A binder for this site on the ribonuclease P protein component from Synergistales faced a mixed chemical problem. The surface was rich in arginine and lysine, whose charged ends prefer water or an acidic partner, yet it also presented aromatic rings on a helix and aliphatic side chains on neighbouring strands. A small helical protein had to accommodate both kinds of chemistry at once.

The target sequence was: MDFGFSSAKRLKSGWQFDLVFRTGRRETGALVRLLFLTKAEGPALVGVTVGKKIAGAARRTRGRRVMRESFRRLLPWIKEGTWIVASLRENALGAKADEVYADMALSLKRRGLLKAEWPGVDWNVDCRDD

The starting minibinder, 92 residues long, was: PSPMERIRAALDEFKASETPAEVFDRGGLVFTLIFDVAMEMPDAEEYISDVFSIIYEVWDAVDEPDEAEFKRMLRELSEALEELYEELEAAQ

The two are predicted to dock like this:
Amino acid sequence: MDFGFSSAKRLKSGWQFDLVFRTGRRETGALVRLLFLTKAEGPALVGVTVGKKIAGAARRTRGRRVMRESFRRLLPWIKEGTWIVASLRENALGAKADEVYADMALSLKRRGLLKAEWPGVDWNVDCRDD
Amino acid sequence: PSPMERIRAALDEFKASETPAEVFDRGGLVFTLIFDVAMEMPDAEEYISDVFSIIYEVWDAVDEPDEAEFKRMLRELSEALEELYEELEAAQ
Repeated sequence: MDFGFSSAKRLKSGWQFDLVFRTGRRETGALVRLLFLTKAEGPALVGVTVGKKIAGAARRTRGRRVMRESFRRLLPWIKEGTWIVASLRENALGAKADEVYADMALSLKRRGLLKAEWPGVDWNVDCRDD
Repeated sequence: PSPMERIRAALDEFKASETPAEVFDRGGLVFTLIFDVAMEMPDAEEYISDVFSIIYEVWDAVDEPDEAEFKRMLRELSEALEELYEELEAAQ
């Protein structure tokens, strides 16, 4: 079974990003800032970013990888019709995927964006590869 | 006009913004056009991440800035978008 972060789960068109930009709401966690909208068509979709001002290319690539790994485990629990752009904060450049997962999950929970069936922040429950 | 010519024109108009509403409107067009070009490139993910970092900064900046903050914000965003445009142009 593949829990990968496929293109079907990513924001993929300029107009989708534009809509999140123009109408999204913000939620700032300890490690990750989220910009999101609700009531879109279809499944939850996500994009990840790390700003050029806070890190060089290698650290930005790692940061995006960590966020994608965290979203890979979190995305099944995010309510349909939710589009999210996630930006890693500078203080989170060294964070592990389970820490980023917990931070994003708590932010989404505060906004009521997680399905009722979400089992909680226990990384090991959701990690099939372990 | 070519996709890069469209981006050039939209970016010039963005740089001439005088209000936060114009920054929002013109910024949305710039990033949409950049995104569509970037999706055709081998390093699309890096360019998309850069676009969103800039968009995030625009979102933060238009939350009721005073005139001095607006001008500083516009200058910084314009410089970031110009740098991104130059990177895209060089990759053509």

All structures and outcomes described here came from computational prediction, and none was measured in a laboratory. Each variant was made from, and compared with, the best design up to that point, termed the parent. Edits always refer to binder residues.

The edit p.Trp59Tyr left computed binding about the same, and the parent was kept. On the binder's third helix, tryptophan had rested against target Phe21, Arg26 and Leu35, whereas tyrosine reached only Phe21. The broader coverage of the indole ring apparently offered little net advantage in this setting.

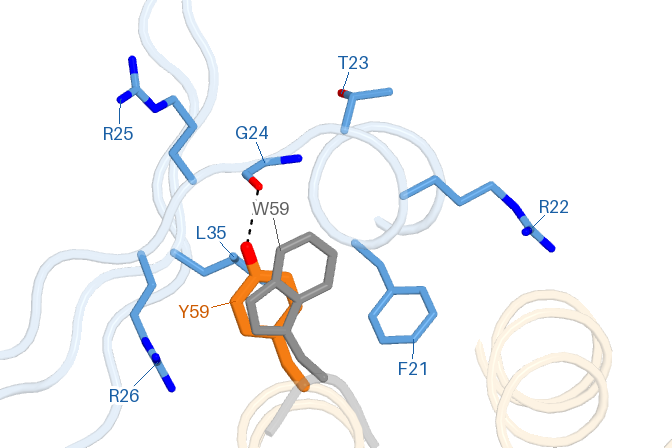
The p.Trp59Tyr edit, with the old side chain in gray, the new one in orange and target residues, including Phe21, Arg26 and Leu35, in blue. Dashes in these pictures mark polar contacts in a single prediction; the discussion ignores those that don't recur across predictions.

With p.Phe31Tyr, in the second helix, the modelled interaction got weaker, and the edit was dropped. Phenylalanine had lain against target Phe17, but the tyrosine could not be placed reliably. A hydroxyl may have been costly to bury beside that ring, although the uncertain geometry left this conjectural.

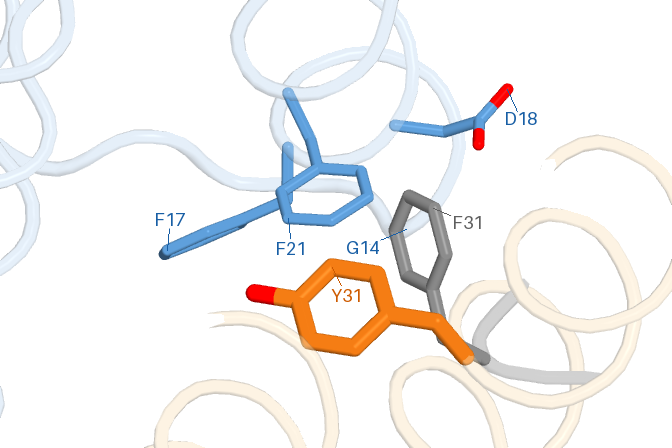
The p.Phe31Tyr edit beside target Gly14, Phe17, Asp18 and Phe21.

The third-helix edit p.Asp50Thr came out level in the prediction and was not retained. Aspartate had touched target Lys52, while threonine only grazed Thr49. Small gains elsewhere, including a hydrogen bond from binder Ser49 to target Arg64, may have balanced the loss of contact between binder Ile48 and target Phe17.

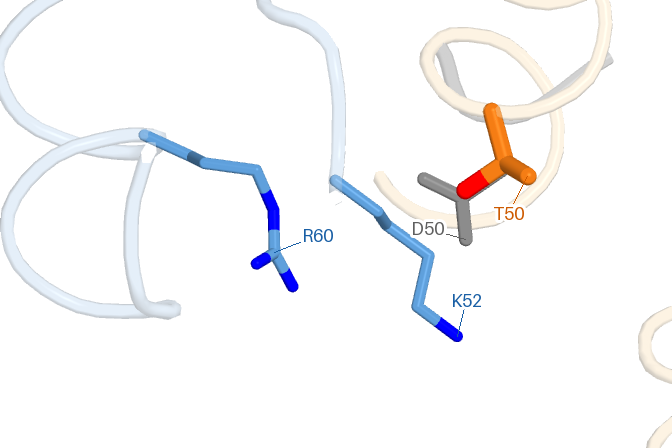
The p.Asp50Thr edit near target Lys52 and Arg60.

A variant combining p.Asp25Glu and p.Ser49Glu came out behind in the prediction and was discarded. Binder Asp25, in the second helix, had held target Arg22 through a salt bridge and a backbone hydrogen bond. Binder Ser49, in the third, had touched target Thr49 and Arg64 and bonded to the Val50 backbone. Neither glutamate had a well-defined position, and the loss could not be assigned to either alone.

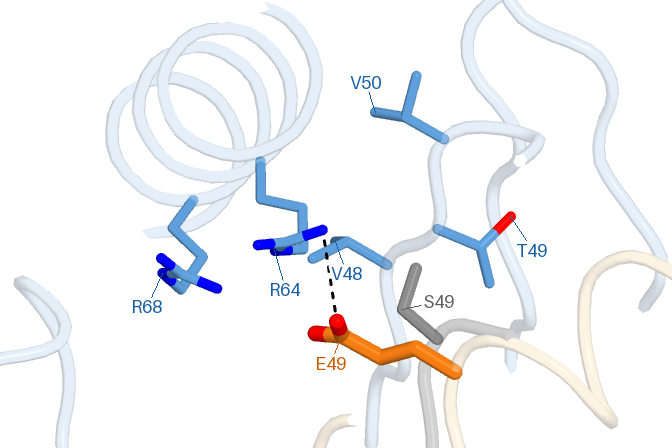
The p.Ser49Glu edit among target Thr49, Val50, Arg64 and Arg68.

Computed binding was essentially unmoved by p.Asp50Glu, so the parent stood. Glutamate kept both the negative charge and the contact with target Lys52, suggesting room for an extra methylene group.

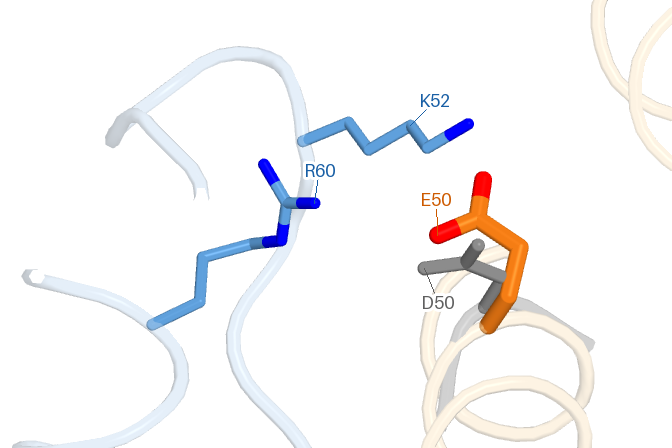
The p.Asp50Glu edit alongside target Lys52 and Arg60.

With p.Phe52Tyr, computed binding went up sharply, and this variant became the parent. The third-helix ring still met target Phe17, Thr49 and Val85, and now also reached Gly47 and Val48 on a strand. Binder Met39 gained contact with target Lys12, while binder Ser49 shifted its hydrogen bonding from target Val50 to Thr49. No hydrogen bond to the target appeared for the new hydroxyl, so the gain may have reflected altered seating of the helix.

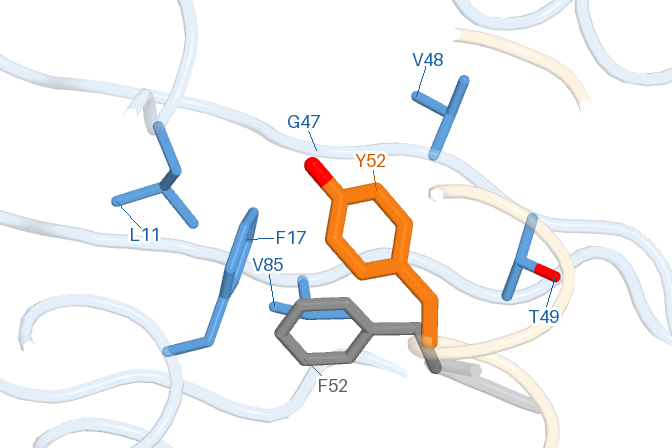
The p.Phe52Tyr edit amid target Phe17, Gly47, Val48, Thr49 and Val85.

The edit p.Val58Trp made the modelled interaction much weaker and was rejected. Valine, on the third helix, had touched target Phe21, but tryptophan found no lasting partner, and binder Tyr56 and Trp59 both lost target Leu35. The bulky ring probably disturbed the fit of its neighbours.

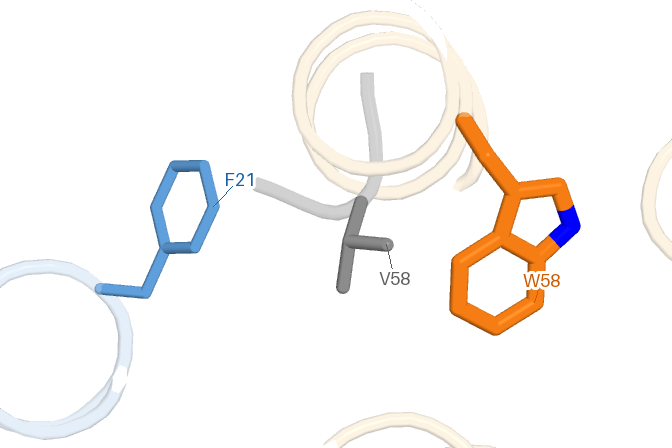
The p.Val58Trp edit next to target Phe21.

The p.Trp59Val edit was expected to hurt, and tryptophan stayed. In this parent, Trp59 had hydrogen-bonded to the backbone of target Phe21 and covered Phe21, Gly24, Arg26 and Leu35. Valine kept only the packing with Phe21 and Arg26. Its short, beta-branched side chain may have suited both the space and the helix poorly.

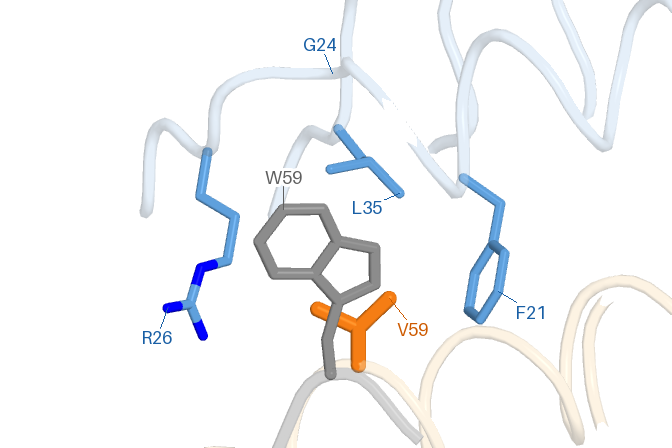
The p.Trp59Val edit facing target Phe21, Gly24, Arg26 and Leu35.

A variant carrying p.Trp59Lys and p.Glu83Tyr was predicted to bind worse and was set aside. Lysine preserved the hydrogen bond and the packing with target Phe21 and Leu35, but lost Gly24 and Arg26. Binder position 83, in the fourth helix, only brushed target Lys52 with either residue. Repulsion between the new lysine and Arg26 was a plausible cause, though the edits were not separated.

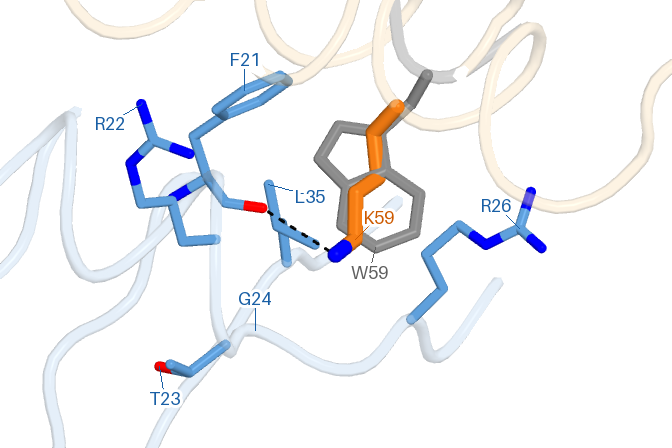
The p.Trp59Lys edit with target Phe21, Gly24, Arg26 and Leu35.

After p.Asp25Gln, computed binding went down steeply, and the parent was kept. Both the salt bridge and the backbone hydrogen bond to target Arg22 disappeared, and glutamine made no persistent contact in their place. This suggested that a hold on Arg22 helped secure the second helix.

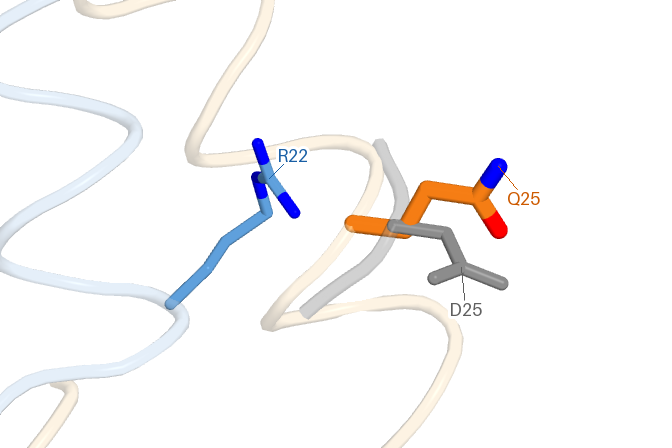
The p.Asp25Gln edit near target Arg22.

The p.Asp50Trp variant came out behind in the prediction and went no further. Tryptophan still touched target Lys52 but could not form the salt bridge that aspartate made in this parent, and binder Glu83 paired with that lysine instead. Since neutral threonine had been tolerated earlier, bulk may have mattered more than charge.

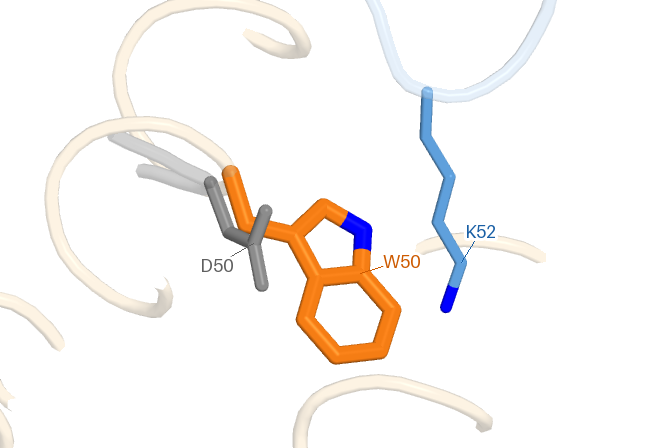
The p.Asp50Trp edit beside target Lys52.

With p.Tyr56Phe, the modelled interaction got stronger, and the edit was carried forward alongside Tyr52. This third-helix tyrosine had hydrogen-bonded to the backbones of target Arg33, Leu35 and Val85. Phenylalanine gave up those bonds, kept the packing with Arg33, Leu35 and Ser87, and extended it to Leu34, Val85 and Ala86. A buried hydroxyl must shed its water, and its bonds here may not have repaid that cost.

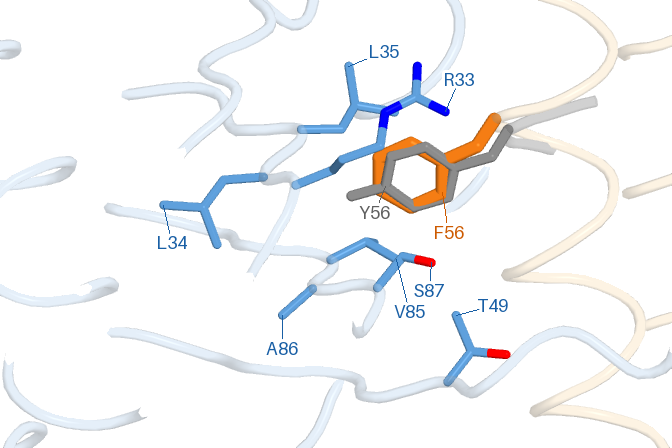
The p.Tyr56Phe edit against target Arg33, Leu34, Leu35, Val85, Ala86 and Ser87.

The edit p.Ser49Ile made no appreciable difference to predicted binding, and serine remained. Isoleucine lost the side-chain hydrogen bond to target Thr49 but packed against that residue, keeping the backbone bond to it and the contact with Arg64. Nonpolar contact seemed to compensate for the polar one.

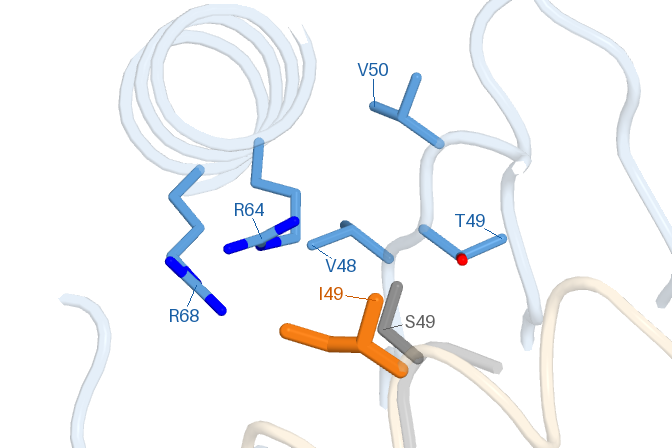
The p.Ser49Ile edit among target Val48, Thr49, Val50 and Arg64.

The p.Asp25Trp variant was predicted to bind about as well as the parent, which was retained. Tryptophan lost the salt bridge but kept the backbone hydrogen bond to target Arg22 and lay against that residue. Aromatic rings often associate with arginine, which could explain why tryptophan was tolerated where glutamine was not.

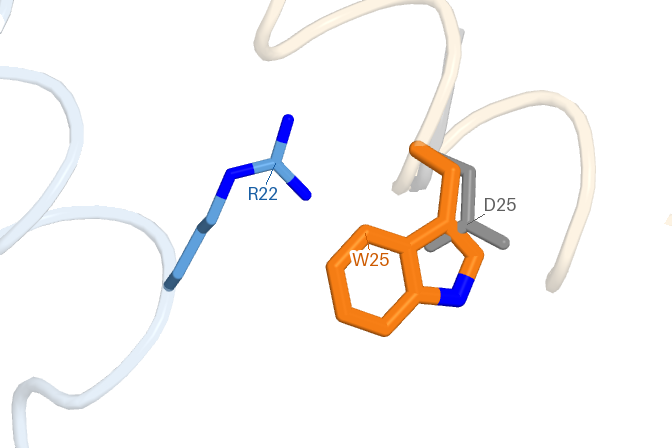
The p.Asp25Trp edit alongside target Arg22.

Computed binding went down with p.Phe35Arg, and the edit was not adopted. The second-helix phenylalanine had spanned target Lys12, Ser13, Gly14 and Phe17. Arginine added hydrogen bonds to the Leu11 and Lys12 backbones but lost Gly14, and the salt bridge between binder Glu57 and target Lys53 also vanished. A flexible cation was probably a poor substitute for a flat ring on so basic a surface.

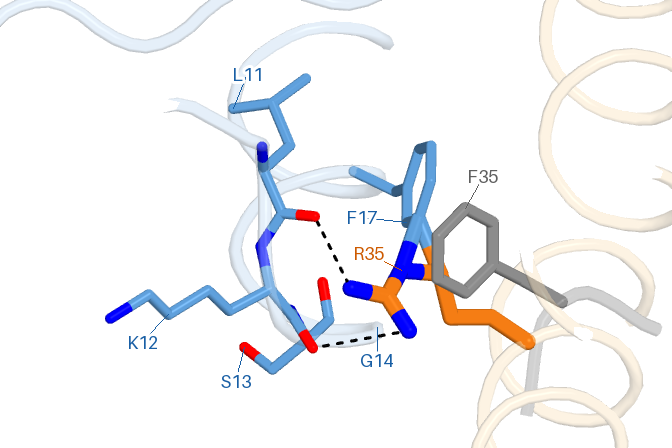
The p.Phe35Arg edit beside target Leu11, Lys12, Ser13, Gly14 and Phe17.

Together, p.Tyr52Phe and p.Glu82Gln left the modelled interaction about unchanged, and neither was kept. Phenylalanine made the same contacts as tyrosine, including target Gly47 and Val48, while binder position 82, in the fourth helix, had no stable partner on the target before or after. The contacts did not explain why reversing a large earlier gain cost so little; the second edit or the presence of binder Phe56 may have contributed.

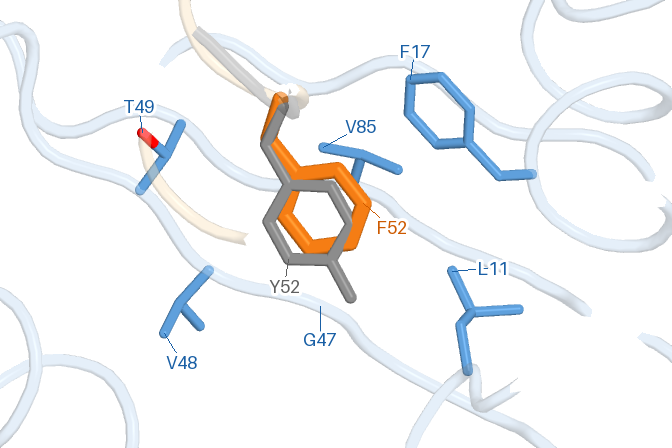
The p.Tyr52Phe edit amid target Phe17, Gly47, Val48, Thr49 and Val85.

A variant pairing p.Ile55Ala with p.Trp59Leu came out far ahead in the prediction and became the parent. Isoleucine had touched only target Phe21, whereas alanine met Phe17 as well. One helical turn away, leucine gave up tryptophan's hydrogen bond to the Phe21 backbone but added target Leu35 to its contacts with Phe21 and Arg26. Binder Thr32 also gained a hydrogen bond to target Asp18, and binder Phe56 reached target Thr49. The smaller side chains may have let the helices settle more closely against the target, although neither edit could be credited alone.

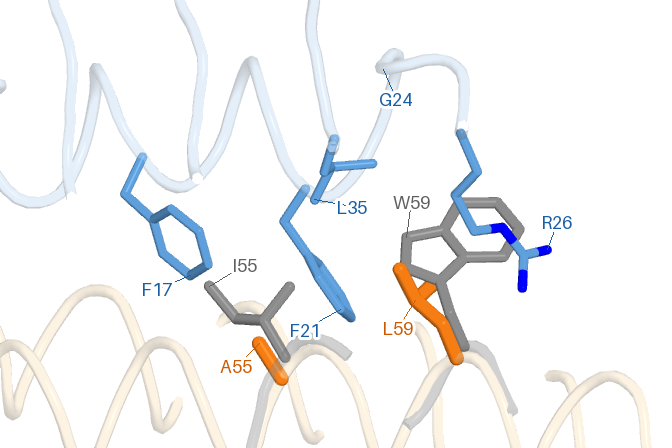
The p.Ile55Ala and p.Trp59Leu edits facing target Phe17, Phe21, Arg26 and Leu35.

The combination of p.Asp50Glu and p.Glu83Lys was expected neither to help nor to hurt, and the parent stood. Binder Glu50 touched target Lys52 without aspartate's salt bridge, and position 83 lost its marginal contact with the same lysine. That particular charge pair thus appeared dispensable.

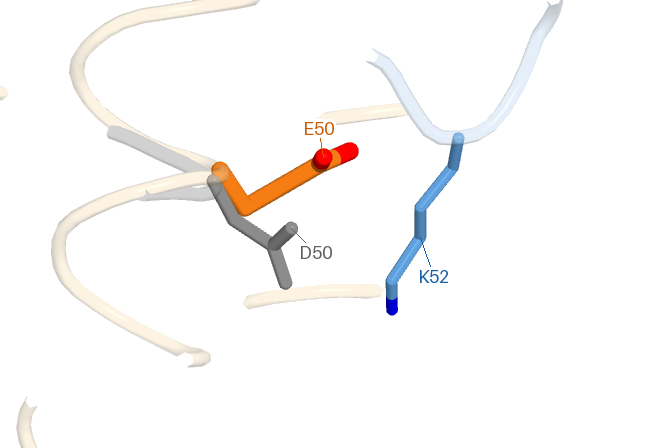
The p.Asp50Glu edit next to target Lys52.

The best design overall carried p.Phe52Tyr, p.Ile55Ala, p.Tyr56Phe and p.Trp59Leu. It was predicted to bind far better than the starting design, and its interface was modelled with confidence.

Its sequence was: PSPMERIRAALDEFKASETPAEVFDRGGLVFTLIFDVAMEMPDAEEYISDVYSIAFEVLDAVDEPDEAEFKRMLRELSEALEELYEELEAAQ

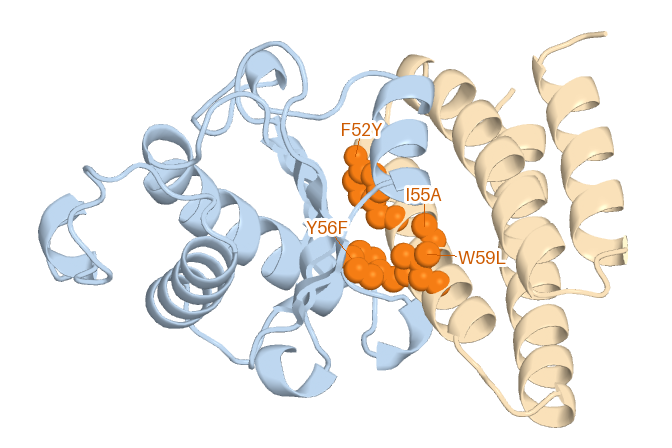
The whole final complex, with the target in pale blue, the binder in pale orange and side chains that differ from the start as orange spheres.

Taken together, the predictions favored a closely fitted, largely nonpolar core built from the binder's second and third helices. Against the target strands, they preferred an aromatic ring at binder position 52, where tyrosine's advantage depended on context, and phenylalanine at 56. Around target Phe17 and Phe21, they favored phenylalanines at binder positions 31 and 35, a compact valine at 58, and alanine at 55 paired with leucine at 59.

Around that core, the favored design met the target's basic residues with acids: binder Glu45 paired with target Arg68, Glu46 with Arg60 and Arg64, Glu57 with Lys53, Asp60 with Arg33, and Asp63 with Arg26, although none of these acids was varied. Binder position 25 appeared to need sustained contact with target Arg22, which either aspartate or tryptophan supplied. Position 49 accepted serine or isoleucine, and position 50 accepted either acid or threonine. The predictions argued against tryptophan at 50 or 58, tyrosine at 31, glutamine at 25, valine at 59, and positive charge at 35 or, less certainly, at 59. Within the core, they generally favored a snug fit over additional hydrogen bonds.